# Mutating a minibinder against NrdI, step by step

The target was the protein NrdI from Rhizobium johnstonii: MGLIVYYSSRSENTHRFVAKLGLRAARIPPSGAAGAFHIREPFVLIVPTYSGDGGKGAVPKQVIRFLNDAENRGHIRGVIAAGNSNFGETYGLAGDVVSQKCQVPYLYRFELLGTEADVANVKHGMERFWTREHL

The starting design was an 89-residue minibinder: QRFDFGSPEGLKEIARRLRNGEASAEEVKPELSSSGPNSLPDPLLRFLLYAALYAMIDARVERTDAAREAARRALDELEEAIERAEARQ

Folding the sequences together gives this model.
């Protein structure tokens, strides 16, 4: 089973979602340490979406710093985004940005804490998606 | 031919074409990526379709019996999930 790498703000909403998955996971640290945080195995990223001006700033700064490291970026295999449906067109936009920049699939989108159905879907989907360590 | 991700009928046709070699994973994957995360009738189906597409690419690259069997199983699971999603409509 592959690794979940995730970022979670002070609200801890994404952290709680990831905890419910029960999958192996690693949390991206605060901004000052994010550039020194290295992952050396394939992973799927779970990222919250920030409300940006016209979509700018949708991806948390800490996630950007983490993925700017070419070694980290070389291990990403997909992205899942938490969003807020009140954002309208920018709901889950962080997933679109990461997917495009890293050339990985945008696998799933859920609102805030996610429902129990979201947890079940992501858990089952990850089990099926993770068929090879190296792609 | 375009790919219809929005209905069980369209997804069954995609799976059939993939299984029979009438479409390749490399043809389907970019259109799936362009379709957006809510385009399929059941959100689990997007996961399962990506899983099948990557397994098929691996099978073509590795050319082992194990990789081919994994691709076959991934297609079988996708088809079963499409049928379940259709039954719920």

The site on NrdI combined a loop and strand running from P105 to R109, the strand residue I80, and a helix bearing N121, H124, G125, R128 and F129. The binder met it mainly with helix 3, assisted by the preceding loop and by helix 4.

Every structure and binding outcome here came from computation, and none was measured. Each step mutated the best design so far, called the reference, and mutations were carried forward only if the variant ranked above it.

## Step 1: Y54→S/D58→G

In binder helix 3, Y54 lay against target P105 and F129, and D58 formed a salt bridge with target R132. The prediction for Y54→S/D58→G was that binding went sharply down.

The variant could not be placed reliably on the target. Losing the ring, the charge pair or both may have been responsible.

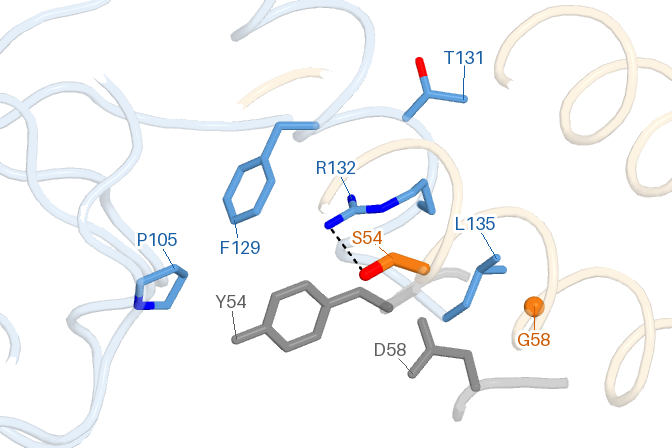
Y54→S/D58→G near target P105, F129 and R132, with old side chains gray, new ones orange and target residues blue. Here and below, any dashes link polar atoms that lie close in one sampled model; the text goes by what most predictions agree on, which may be fewer bonds.

## Step 2: F47→I/A51→I

F47, in binder helix 3, sat in a largely hydrophobic pocket formed by target I80, L107, Y108, V122, G125, M126 and F129. One turn along, A51 touched target R128. The predicted effect of F47→I/A51→I on binding was severely detrimental.

No trustworthy bound arrangement emerged. Isoleucine branches near the backbone, so it may have been a poor substitute for a flat ring, a small methyl group or both.

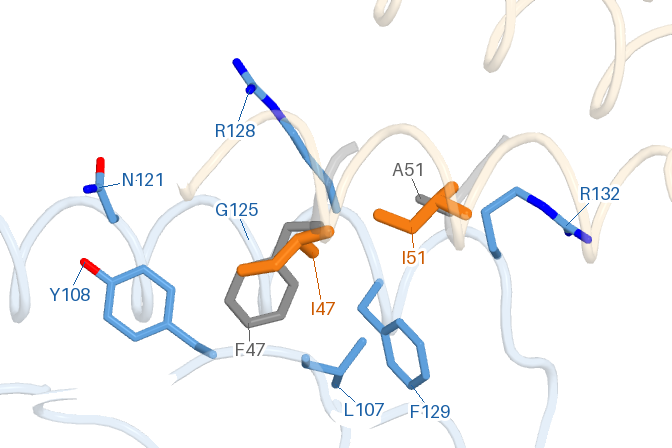
F47→I/A51→I with target L107, Y108, G125, R128 and F129.

## Step 3: Y54→G

Y54→G removed the binder ring that rested on target P105 and F129. Compared with the reference, the variant showed a loss of predicted affinity.

G54 only grazed target E133, and binder A51 shifted from target R128 to R132. Since binder D58 was intact, the tyrosine seemed to matter in itself, although glycine could also have loosened the helix.

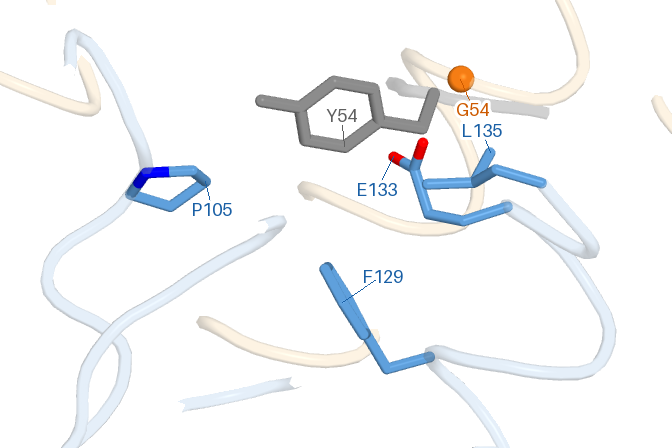
Y54→G with target P105, F129 and E133.

## Step 4: F47→K

F47→K put a charge on the binder position nestled among target L107, Y108 and F129. With it, the binder was expected to bind far less avidly.

The modelling found no dependable complex. Burying an amine among nonpolar side chains is costly, which was the likely difficulty.

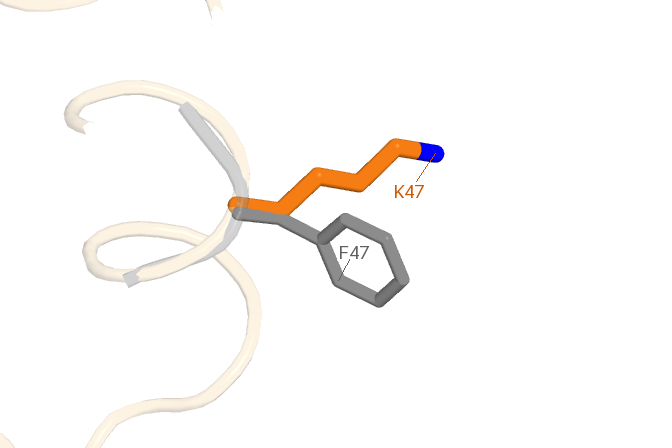
F47→K, with the old binder superimposed on the new pose.

## Step 5: A51→M

A51→M lengthened the small binder side chain beside target R128. The modelled interface was plausibly much less stable afterward.

The binder's placement became uncertain, leaving no contacts to interpret. Its helix probably ran too close to the target here to admit a large residue, a reading also consistent with step 2.

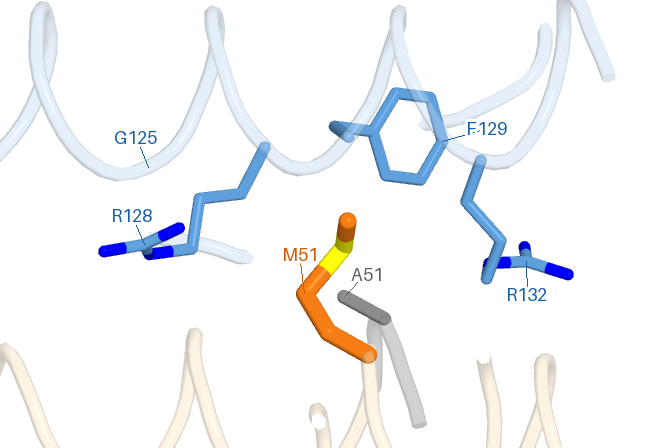
A51→M with target G125, R128, F129 and R132.

## Step 6: Y54→F

Y54→F took the hydroxyl off the binder ring facing target P105 and F129. With this mutation, predicted binding improved, and the variant became the reference.

F54 kept both partners, while binder P37 gained target Y108 and binder A51 lost target R128. This nonpolar patch apparently suited a ring without a polar tip.

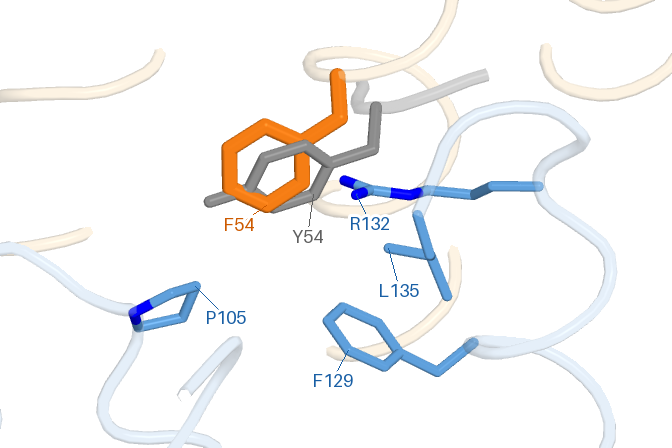
Y54→F with target P105, F129, R132 and L135.

## Step 7: P37→W/P43→L

Binder loop residue P37 touched target Y106, Y108 and R109, and P43 in helix 3 touched target Y108 and N121. The computed call for P37→W/P43→L was roughly flat binding, so neither was kept.

W37 met the same partners, and L43 retained only Y108. The extra bulk seemed to add little, though opposing effects could have cancelled.

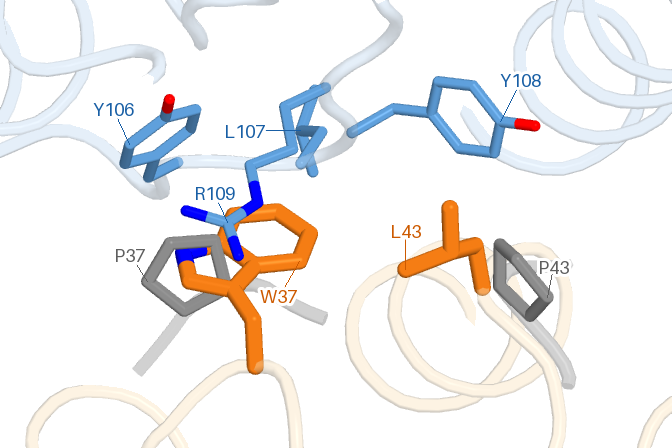
P37→W/P43→L with target Y106, Y108 and R109, the old binder overlaid on the new pose.

## Step 8: A15→V/E77→D

A15, in binder helix 1, had no consistent target contact, whereas E77 in helix 4 formed a salt bridge with target R128. The effect of A15→V/E77→D on predicted binding was favorable, and both mutations entered the reference.

V15 still made no lasting contact. D77 kept the salt bridge, rested against R128 and hydrogen-bonded to target H124. Elsewhere, binder N38 gained a hydrogen bond to target R109, and binder L44 and L48 reached target N121 and H124, respectively. Aspartate offered the more visible explanation, but this step could not separate the mutations.

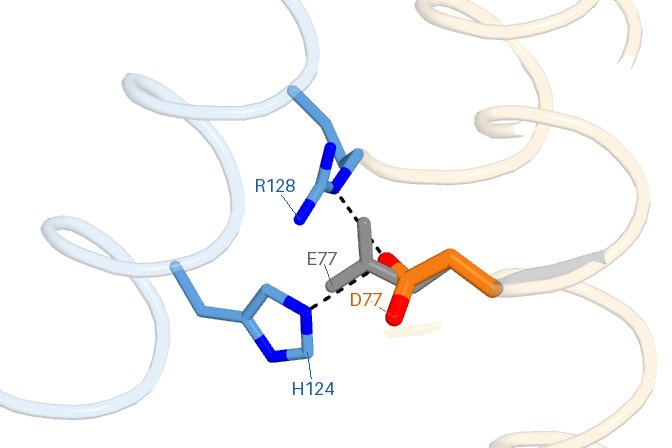
E77→D with target H124 and R128, the old binder overlaid on the new pose.

## Step 9: D77→E

D77→E restored glutamate at the binder position engaging target H124 and R128, leaving binder V15 in place. Relative to the reference, the variant lost predicted affinity.

E77 held the salt bridge but lacked the hydrogen bond to H124. This reversal isolated a benefit of aspartate, whose shorter side chain probably positioned the carboxylate to serve both partners. The contribution of V15 remained unknown.

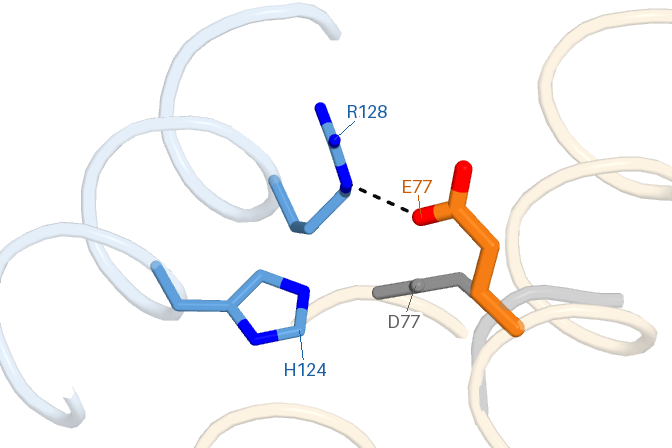
D77→E with target H124 and R128.

## Step 10: L48→N

L48, in binder helix 3, leaned on target H124 and R128. With L48→N, the prediction was that the binder might well bind less avidly.

N48 touched only R128, and binder F47 lost target I80 and M126. Leucine likely covered the histidine ring and the arginine's hydrocarbon stem better than a polar amide could.

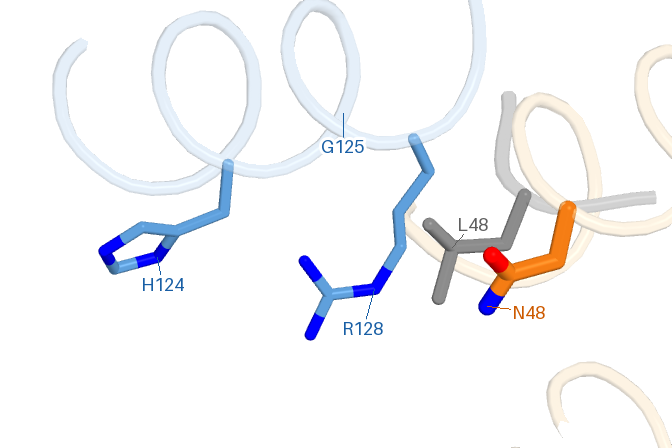
L48→N with target H124, G125 and R128.

## Step 11: Y50→F

Y50, also in binder helix 3, lay across target P105 and L107. After Y50→F, the computed interface was plausibly less stable.

F50 kept both partners, so its own contacts did not explain the result, although binder L44 lost target N121 and binder F47 lost target I80. The substitution favored at position 54 did not transfer to a site just one turn away.

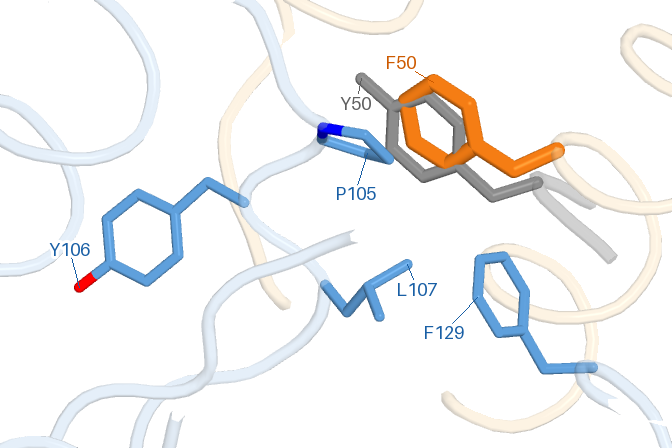
Y50→F with target P105, Y106, L107 and F129.

## Step 12: F54→A

F54→A cut the binder ring over target P105 and F129 back to a methyl group. Predicted binding weakened greatly.

A54 lost both partners and touched target H134 instead, while binder E62 came near the like-charged target E133. Because alanine suits helices, missing aromatic packing seemed a better common explanation at this position than helix disruption.

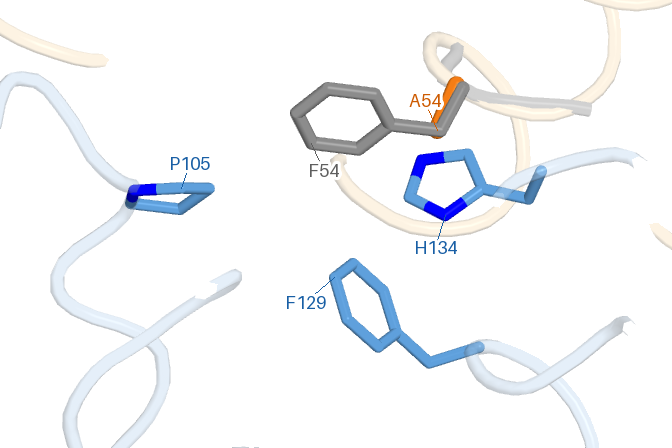
F54→A with target P105, F129 and H134.

## Step 13: R73→A

R73, in binder helix 4, only brushed target T131. The call for R73→A was essentially unchanged predicted binding, and the reference stood.

A73 was marginally in reach of target R128. Binder D58 and E62 picked up target H134 without evident benefit. The arginine was probably too peripheral to matter much.

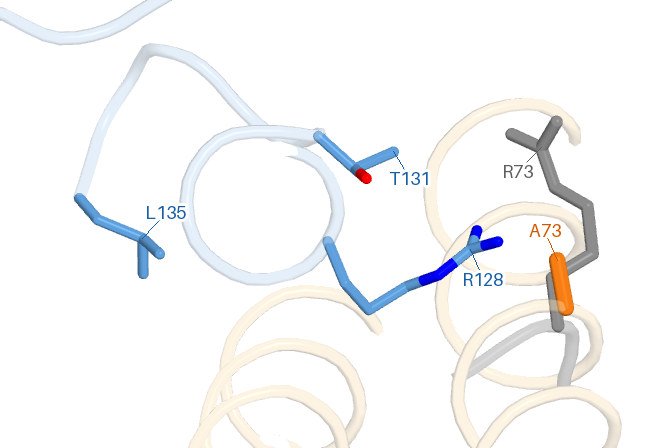
R73→A with target R128, T131 and L135.

## Step 14: F47→V

F47→V shrank the binder side chain surrounded by target I80, L107, Y108, G125, M126 and F129. Its effect on modelled binding was detrimental.

V47 retained L107, Y108 and G125 but no longer reached I80, M126 or F129. Hydrophobic character alone appeared insufficient without the size and shape to fill the pocket.

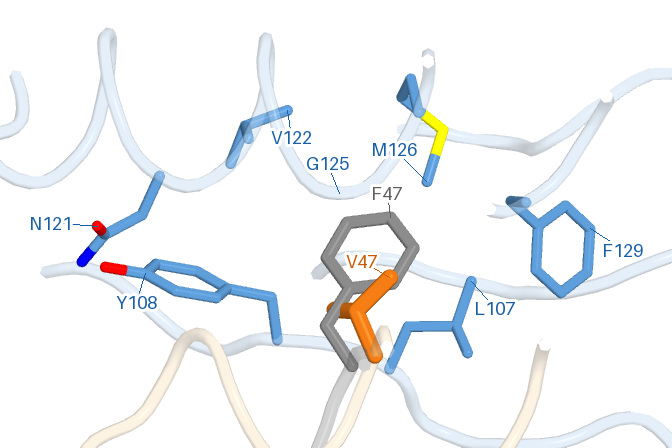
F47→V with target L107, Y108, G125, M126 and F129.

## Step 15: P37→Y

In the reference, binder loop residue P37 touched target Y106 and R109. By comparison, the binder carrying P37→Y showed little change in predicted affinity, and proline stayed.

Y37 added contact with target Y108 and a hydrogen bond to the R109 backbone. These gains may have been offset by losing proline's rigidity, as could also have happened with tryptophan.

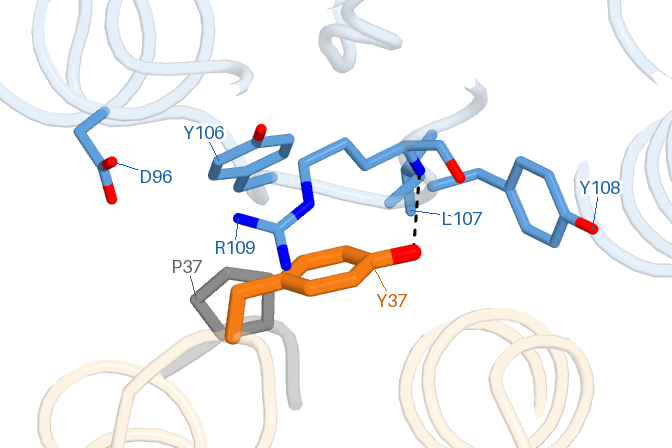
P37→Y with target Y106, Y108 and R109.

## Step 16: N38→Y

N38, in the same binder loop, hydrogen-bonded to target R109. With N38→Y, the binder was expected to bind much as before, and the mutation was set aside.

Y38 lay against R109 instead. Either packing compensated for the hydrogen bond, or neither interaction contributed much.

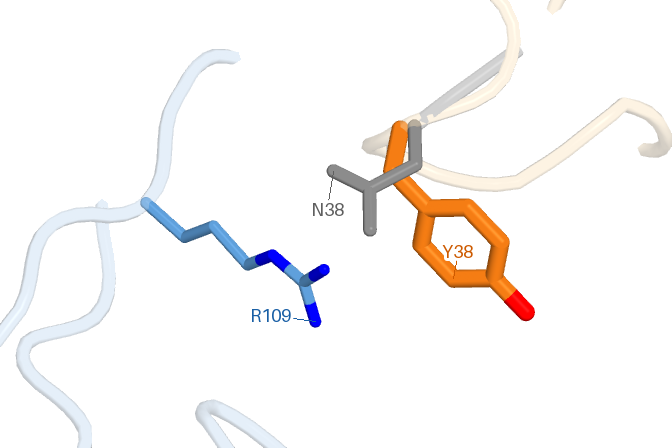
N38→Y with target R109.

## Step 17: L44→R

L44, early in binder helix 3, contacted target N121 and H124. After L44→R, the predicted interface was plausibly more stable, and this variant became the reference.

R44 kept both contacts and added a hydrogen bond to N121. Its long stem probably stood in for leucine while its polar tip engaged the amide. Other contacts shifted too: binder R46 gained target L107, and binder L48 lost target H124.

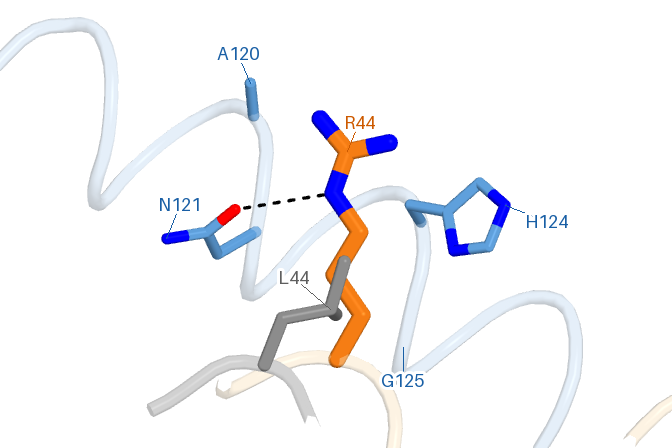
L44→R with target A120, N121, H124 and G125.

## The final design

The best design overall carried A15→V/L44→R/Y54→F/E77→D: QRFDFGSPEGLKEIVRRLRNGEASAEEVKPELSSSGPNSLPDPRLRFLLYAALFAMIDARVERTDAAREAARRALDDLEEAIERAEARQ

It ranked far above the start in predicted binding, with a confidently modelled interface. In that model, binder A51 touched target F129 and binder N38 hydrogen-bonded to the backbone of target R109. Binder D77 was not among the final contacts, so its proposed role remained tentative.

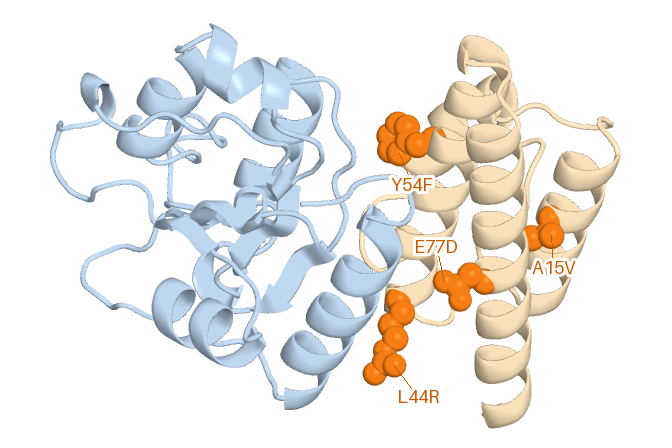
The final complex, with the target pale blue, the binder pale orange and side chains differing from the start as orange spheres.

## What NrdI wants from a binder

The predictions favored an interface carried by aromatic residues on binder helix 3: phenylalanine at 47 to fill the hydrophobic pocket, tyrosine at 50 over target P105 and L107, and phenylalanine at 54 against target P105 and F129. Around them, they favored a small alanine at 51, a nonpolar leucine at 48, arginine at 44 to reach target N121, and aspartate over glutamate at 77. Binder R46 hydrogen-bonded to the backbone of target Y106 but was never varied.

Larger residues at binder positions 37, 38 and 43, or a smaller one at 73, brought no predicted gain as tested. The changes to avoid, by these predictions, were shrinking or charging position 47, enlarging 51, putting a small polar residue at 48, and removing the hydroxyl at 50 or the ring at 54.